Student: The target is an aspartyl protease from a Chloroflexota bacterium: MGLVRATGQIGKSAAELTEMRFLVDTGTSYSAVPQELREQLDLPSGTPLRIMLADRRVIDSELTTAYLKLNGRESAVPVEIVEVPEPLLGVSALEAFGLKVNPRTRALEEDSPWQRPPTVTRFRPPSRGG

The starting nanobody, numbered sequentially, is: EVQLVESGGGLVQPGGSLRLSCAASDYVFIFFGMGWYRQAPGKGREFVAAITTAGSTDYADSVKGRFTISRDNSKNTVYLQMNSLRAEDTAVYYCAARELGNRGPIYWGQGTQVTVSS

The predicted pose of the binder on its target:
């Protein structure tokens, strides 16, 4: 499957947006930008994070907020400051904007803003009975 | 901390209208999708409507065209405008919030009773 990219606007406020092309990454919760781009956009100081990698190394990261305009909507979204070769658009942003990836067209399309829980009162049979 | 405060429930005649409100803390309002569920006596909670931080909405089929969810960022409040109410809309209505991008738990308000009766 090929890569999916989307063009939107990102910045420190709704009044100070810059056009940006993102690689859509459904494997990450947060959108991400590298430090150089964070400085160019003047994103606010964020919360330091320490994350443990699978090999138990601990690295420092930072979570901040940016304003994103995409598909005619806008919202604040969380953004992680991490060294990536291009800006990433993560699942939190897709859900905020009611979007999903269509793998056939390699484009973003409308989706439900969140998964609906079951609407019935009766117990649903499990996939394997106990 | 996630805190949700509902208001606006009451008794109304069939065909009438009510507007429910749900106030939330700043960080919930910025990072959480919010919505409404309802629970009639002897039934489970069912989805009614949801709205995201960017204003994307979804509705249960049973309420489309009659209910409208909206948000007011200046008041950190989500509203459910309920029109053309029917007896089957009688339920406790719960405000709900879920962090976007994470499949964590749904947080619930205390609920507000809506009764549609002549």
């Amino acid at each position: 499957m090929g890569l999916v990219r989307a063009t939107g606007q990102i910045g420190k406020s709704a009044a100070e947006l810059t056009e940006m092309r993102f690689l859509v990454d459904t494997g990450t919760s947060y959108s991400a930008v590298p430090q150089e781009l964070r400085e160019q956009l003047d994103l606010p100081s964020g919360t330091p994070l320490r994350i443990m990698l699978a090999d138990r190394r601990v690295i420092d990261s930072e979570l901040t907020t940016a304003y994103l305009k995409l598909n005619g909507r806008e919202s604040a979204v969380p953004v992680e400051i991490v060294e990536v070769p291009e800006p990433l658009l993560g699942v939190s942003a897709l859900e905020a904007f009611g979007l999903k990836v269509n793998p056939r067209t390699r484009a973003l399309e409308e989706d439900s803003p969140w998964q609906r829980p079951p609407t019935v009162t009766r117990f649903r049979p499990p996939s394997r009975g106990g | 901390e996630v805190q949700l405060v509902e208001s606006g429930g009451g008794l109304v005649q069939p065909g009438g209208s009510l507007r429910l409100s749900c106030a939330a803390s700043d960080y919930v309002f910025i990072f959480f999708g919010m919505g409404w569920y309802r629970q009639a006596p002897g039934k489970g909670r069912e989805f009614v409507a949801a709205i995201t931080t960017a204003g994307s909405t979804d509705y249960a089929d049973s309420v489309k065209g009659r209910f409208t969810i909206s948000r007011d960022n200046s008041k950190n409040t989500v509203y459910l405008q309920m029109n053309s109410l029917r007896a089957e809309d009688t339920a406790v209505y719960y405000c709900a919030a879920r962090e976007l991008g994470n499949r964590g738990p749904i947080y619930w308000g205390q609920g507000t009773q809506v009764t549609v009766s002549s």

Tutor: All structures and binding changes here are computational predictions, not observations.

Student: The first round is L100Q/G101N. In the binder's CDR3, Leu100 rests against target Glu95 and Ala96, while Gly101's backbone hydrogen-bonds to target Ser29 and Glu95. What happens?

Tutor: The pair is predicted to destabilize the complex greatly, and no reliable pose emerges. Losing leucine's nonpolar surface or glycine's flexibility could be responsible.

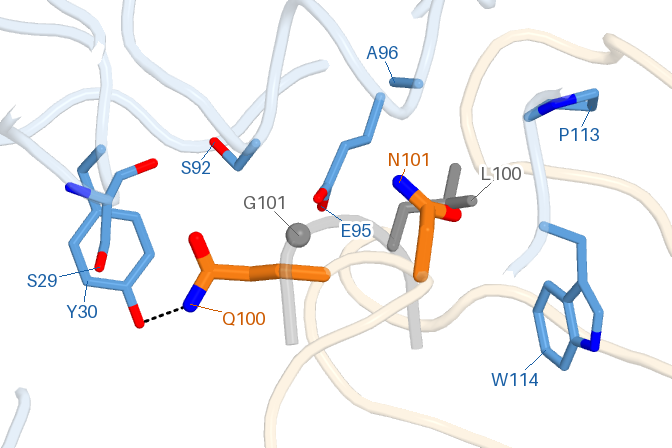
L100Q/G101N near target Ser29, Glu95 and Ala96, with old side chains gray, new ones orange and target residues blue. Here and below, any dashes link polar atoms that lie close in one sampled model; some don't hold up in repeat predictions, and the text doesn't count them.

Student: What about G35R/L100V? Gly35, in CDR1, only grazes target Trp114.

Tutor: Affinity is expected to fall sharply, again without a trustworthy pose. Arginine may crowd Trp114, or valine may be too short to replace leucine.

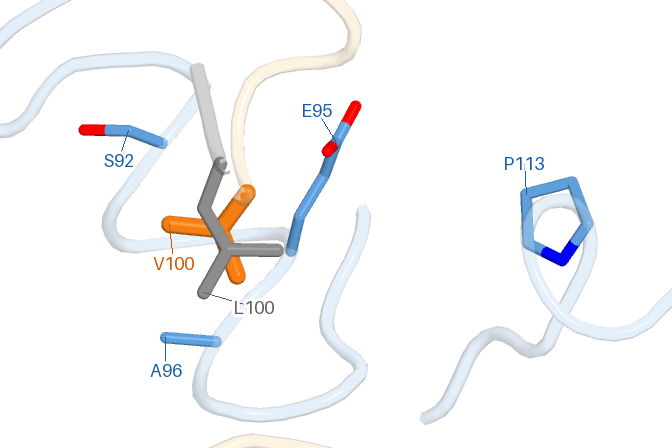
L100V beside target Ser92, Glu95 and Ala96.

Student: And R98M/N102H, in CDR3? Arg98 forms a salt bridge with target Glu95 and leans on target Trp114; Asn102 just brushes Glu95.

Tutor: These mutations are predicted to destabilize the complex. Met98 still meets Trp114, and His102 remains marginal. Uncharged methionine cannot keep the salt bridge, which is the likeliest cost.

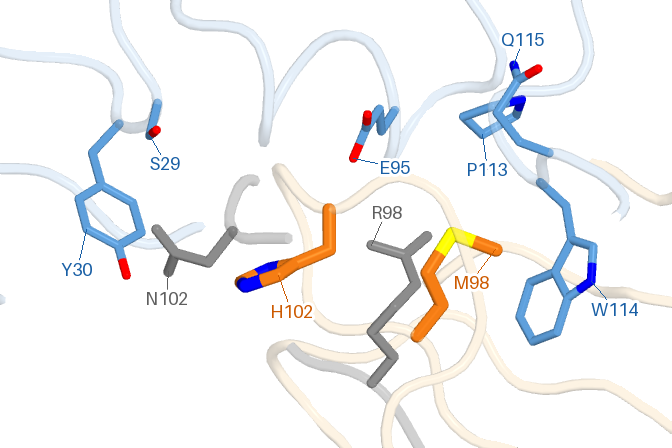
R98M/N102H with target Glu95 and Trp114.

Student: How does S56L/L100F fare? Ser56, in CDR2, skims a target patch including Arg73, Phe97 and Gly98.

Tutor: It is expected to reduce affinity. Leu56 reaches target Arg73, but Phe100 trades target Glu95 and Ala96 for Ser92. The binder shifts, separating its Ala54 from Arg73 and its Arg98 from target Trp114. Perhaps the ring is too bulky.

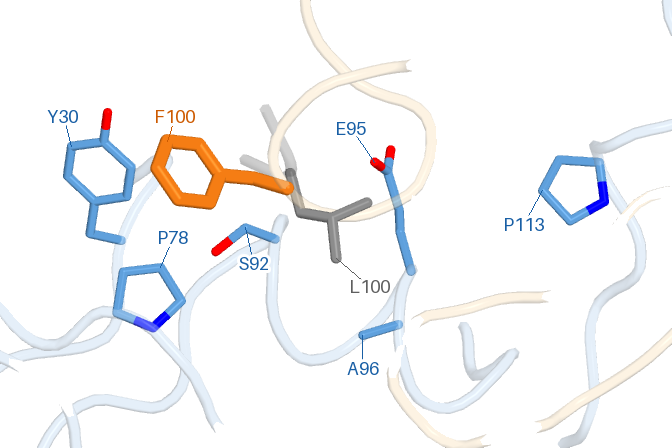
L100F among target Ser92, Glu95 and Ala96.

Student: What of A54S/S56V? Ala54, also in CDR2, sits against target Arg73 and Phe97.

Tutor: This pair is predicted to stabilize the complex and becomes the baseline. In a shifted pose, Ser54 keeps those neighbors and hydrogen-bonds to target Ala96's backbone through both side chain and backbone. Val56 nestles against target Arg73, Phe97 and Gly98, plausibly burying more nonpolar surface. Either mutation could contribute.

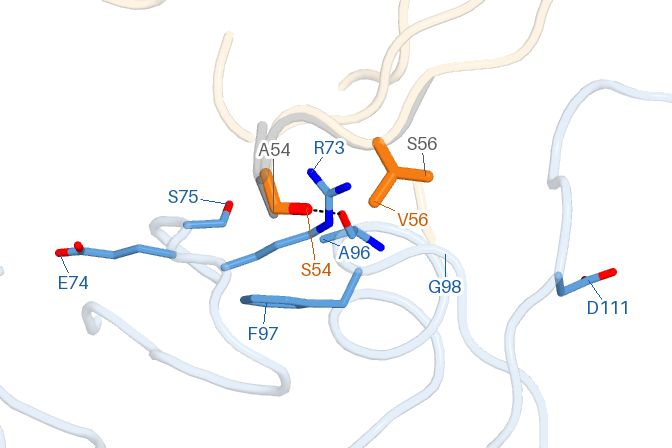
A54S/S56V with target Arg73, Ala96, Phe97 and Gly98.

Student: Next is G101P/G104D. Gly101 has its backbone hydrogen bonds, while Gly104, in CDR3, makes no lasting contact.

Tutor: Expected affinity drops. Pro101 lies against target Ser29, Val91 and Ser92, but the hydrogen bonds vanish, probably because proline lacks a backbone NH and restricts the loop. Asp104 finds no steady partner.

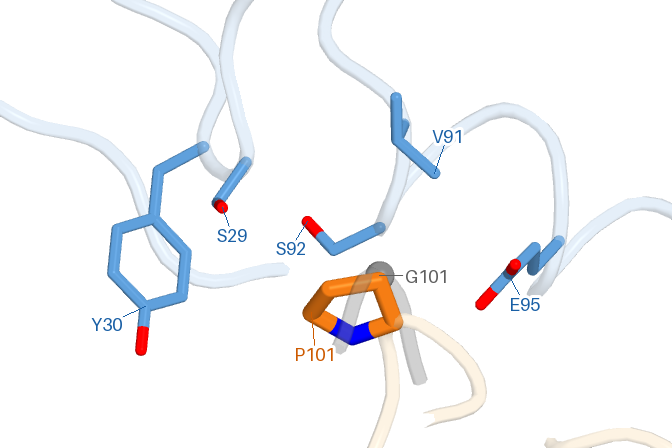
G101P near target Ser29, Val91, Ser92 and Glu95.

Student: What about V56Y/L100T, replacing the valine on target Arg73, Phe97 and Gly98, and the leucine on target Glu95 and Ala96?

Tutor: The complex is predicted to be destabilized. Tyr56 exchanges Phe97 for target Glu110. Thr100 keeps leucine's partners and adds target Ser92, but the binder moves and its Gly101 loses the bond to target Ser29. Tyrosine may be oversized, or threonine too polar.

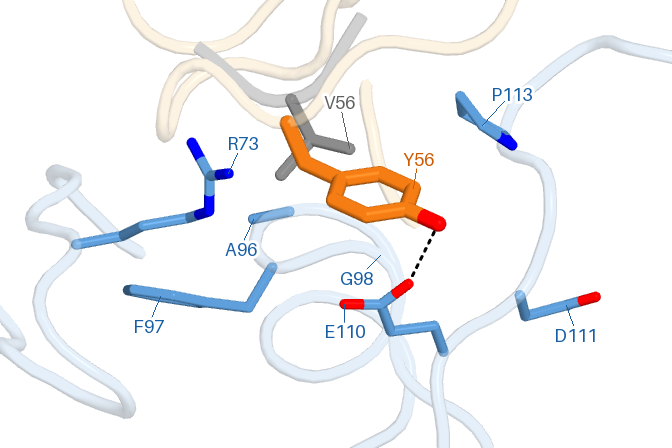
V56Y with target Arg73, Phe97, Gly98 and Glu110.

Student: And G33N/I106F? Gly33, in CDR1, hardly reaches target Trp114; Ile106, in CDR3, contacts target Pro118.

Tutor: Together they are expected to enhance affinity, so both join the baseline. Asn33 hydrogen-bonds to target Glu95's backbone, and both new side chains meet Trp114. As the pose adjusts, binder Phe31 gains target Thr65, Ala76 and Val77. Enclosing the large tryptophan ring while satisfying a backbone group probably helps.

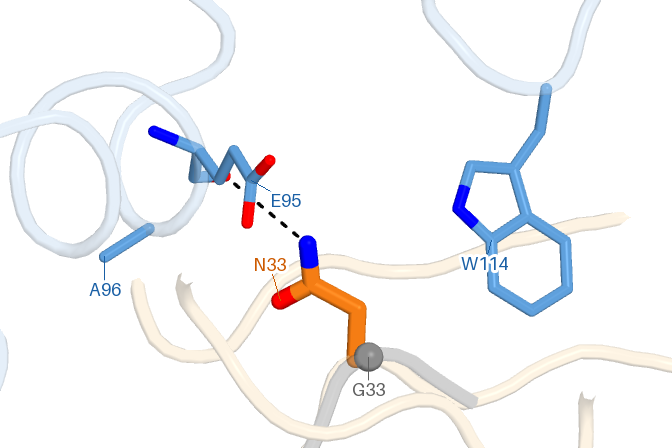
G33N beside target Glu95, Ala96 and Trp114.

Student: Then S54Y/F106W? Ser54 bonds to target Ala96 beside Arg73 and Phe97, and Phe106 rests on target Trp114.

Tutor: A large reduction in affinity is expected, with no dependable pose to inspect. Both side chains grow, and I suspect tyrosine cannot fit where the loop approaches the target backbone so closely.

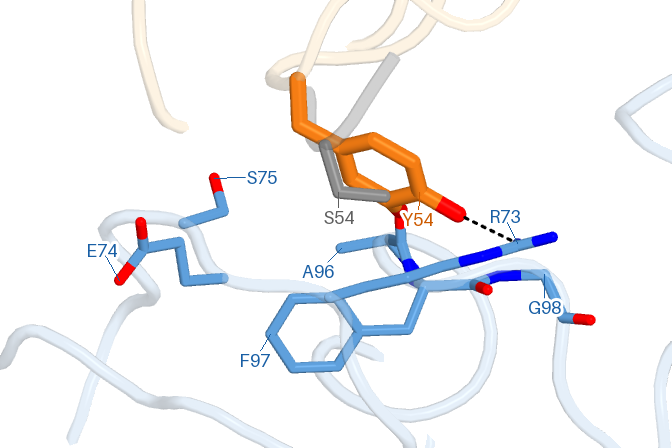
S54Y among target Arg73, Ala96 and Phe97.

Student: How about T53L/D58N, in CDR2? Thr53 hydrogen-bonds to target Ser75, and Asp58 now only brushes target Ser112.

Tutor: Predicted stability is essentially unchanged, so the baseline stays. Leu53 gives up that bond and contacts target Ala96. Asn58 bonds to the backbone of target Pro113 and Trp114, while binder Asn33 slips off Trp114. Gains and losses may cancel.

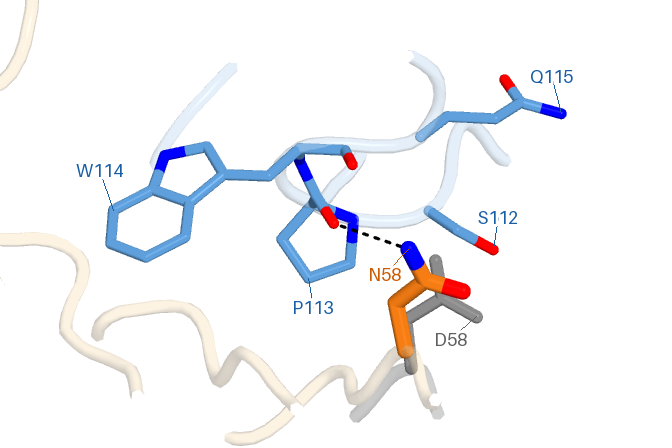
D58N with target Ser112, Pro113 and Trp114.

Student: What does G55M/L100I do? Gly55, in CDR2, bonds through its backbone to target Arg73; Leu100 now touches target Ser92, Glu95 and Ala96.

Tutor: It is expected to leave affinity about the same, and is not kept. Met55 preserves the backbone bond and Ile100 the same neighbors, suggesting that an aliphatic side chain of leucine's size suits position 100.

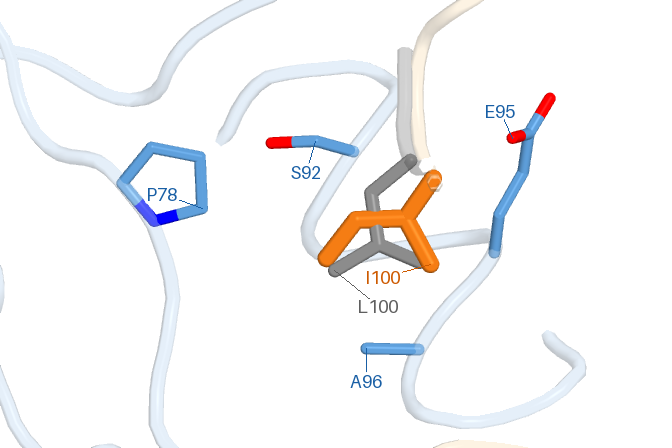
L100I beside target Ser92, Glu95 and Ala96.

Student: And F31Y/G35M, in CDR1? Phe31 covers target Thr65, Ala76, Val77 and Pro78, while Gly35 grazes target Trp114.

Tutor: Predicted stability holds level, as does the baseline. Tyr31 hydrogen-bonds to Thr65 but leaves Val77 and Pro78. Met35 reaches Trp114 as binder Asn33 and Phe106 lose it, so the contacts seem mostly to be redistributed.

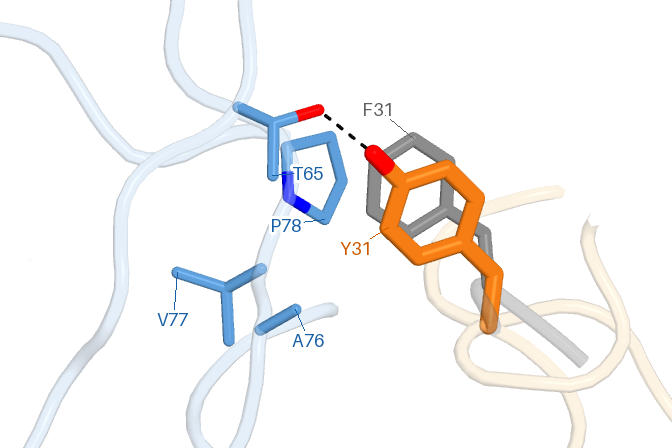
F31Y with target Thr65, Ala76, Val77 and Pro78.

Student: What about D58W/E99R? Asp58 lightly touches target Ser112, as CDR3's Glu99 does target Glu95.

Tutor: No clear change in affinity is expected, and neither is retained. Trp58 spreads over target Gly98, Asp111, Ser112 and Trp114, while Arg99 stays peripheral. The contacts don't explain why that extra coverage brings no benefit.

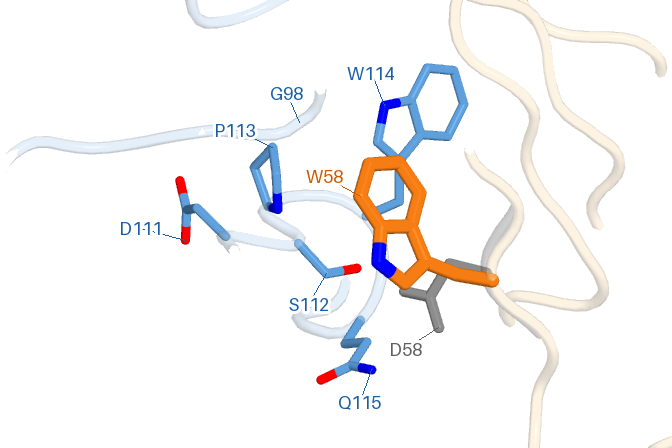
D58W near target Gly98, Asp111, Ser112 and Trp114.

Student: Next comes S54A/N102D. Ser54 bonds to target Ala96 and touches Arg73 and Phe97; Asn102 skims target Glu95.

Tutor: This is predicted to stabilize the complex, giving a new baseline. Ala54 retains Phe97 and the backbone bond to Ala96, so serine's hydroxyl appears dispensable. Asp102 remains marginal. Elsewhere, binder Tyr37 bonds to target Trp114's backbone, and binder Phe47 and Asp58 engage target Gln115. Those contacts may explain the gain, though neither mutation makes them directly.

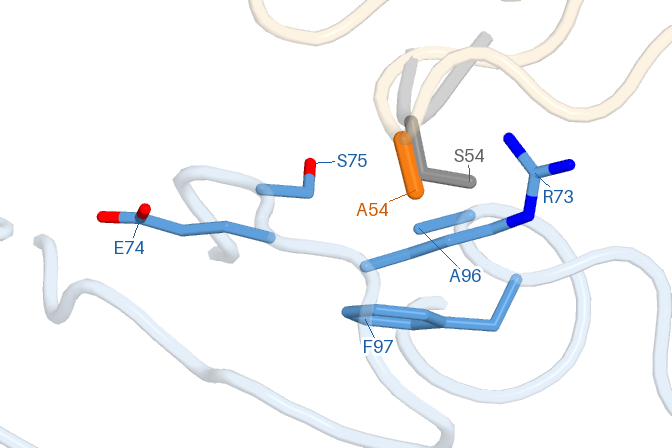
S54A with target Arg73, Ala96 and Phe97.

Student: And F31I/G101P? Phe31 spans target Thr65 and Ala76 through Pro78, and Gly101's backbone bonds to target Glu95.

Tutor: Expected affinity falls steeply. Ile31 only grazes Ala76 and Pro78, and Pro101 touches target Ser29 and Ser92 without the hydrogen bond. The binder shifts, losing the contacts it just gained. Removing the broad aromatic ring probably compounds proline's cost.

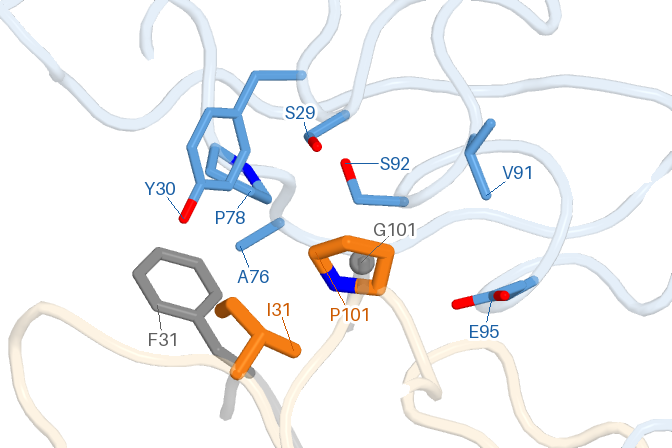
F31I/G101P with target Ser29, Ala76, Pro78, Ser92 and Glu95.

Student: What about T53L/G104D? Thr53 bonds to target Ser75, and Gly104 has no steady partner.

Tutor: The pair is predicted to destabilize the complex. Leu53 again swaps its bond for contact with target Ala96, and Asp104 just brushes target Thr121. T53L was tolerated alongside D58N, which may have compensated. Alternatively, since both rounds with G104D lost ground, the loop may need that glycine.

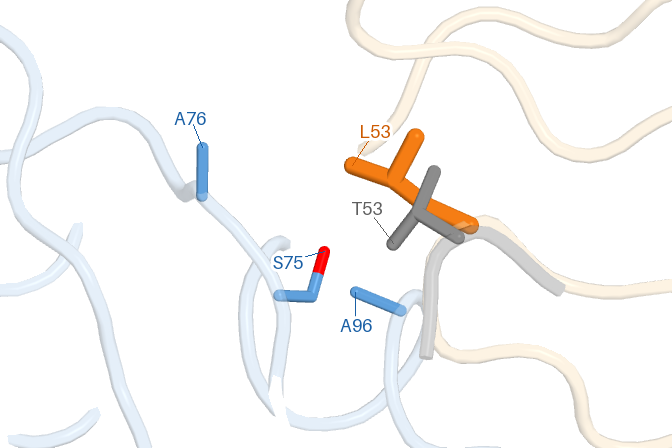
T53L beside target Ser75, Ala76 and Ala96.

Student: Which design comes out best overall?

Tutor: The baseline reached with S54A/N102D. It carries G33N/S56V/N102D/I106F, with position 54 back to alanine. Its modelled interface is confident, and it is expected to enhance affinity greatly over the start.

Its sequence is: EVQLVESGGGLVQPGGSLRLSCAASDYVFIFFNMGWYRQAPGKGREFVAAITTAGVTDYADSVKGRFTISRDNSKNTVYLQMNSLRAEDTAVYYCAARELGDRGPFYWGQGTQVTVSS

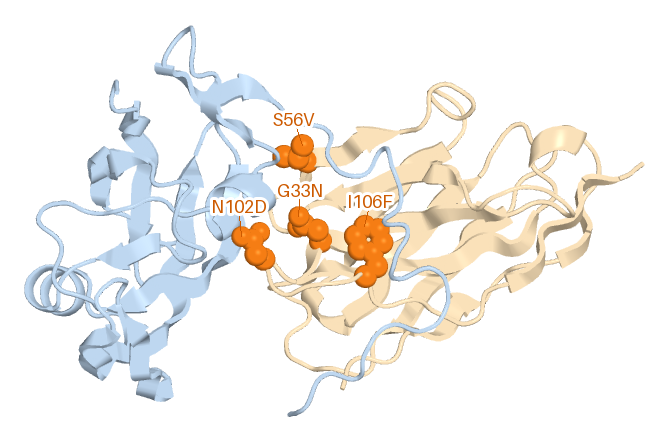
The final complex, target pale blue and binder pale orange, with side chains that differ from the start as orange spheres.

Student: So what does this target want from a binder?

Tutor: The predictions favor surrounding target Trp114 with binder Asn33, Tyr37, Phe47, Ala50 and Phe106. Around target Glu95 and Ala96, they favor hydrogen bonds from binder Asn33, Thr52 and the backbone at 54 and 101, with leucine or isoleucine at 100 and arginine kept at 98. Near target Arg73 and Phe97, the binder does best with a small residue at 54 and valine at 56. An aromatic ring at binder position 31 suits the target strand around Ala76.

They disfavor proline at 101, aspartate at 104, arginine at 35 and large rings at 54, 56 or 100. Because mutations came in pairs, each of these individual preferences remains an inference.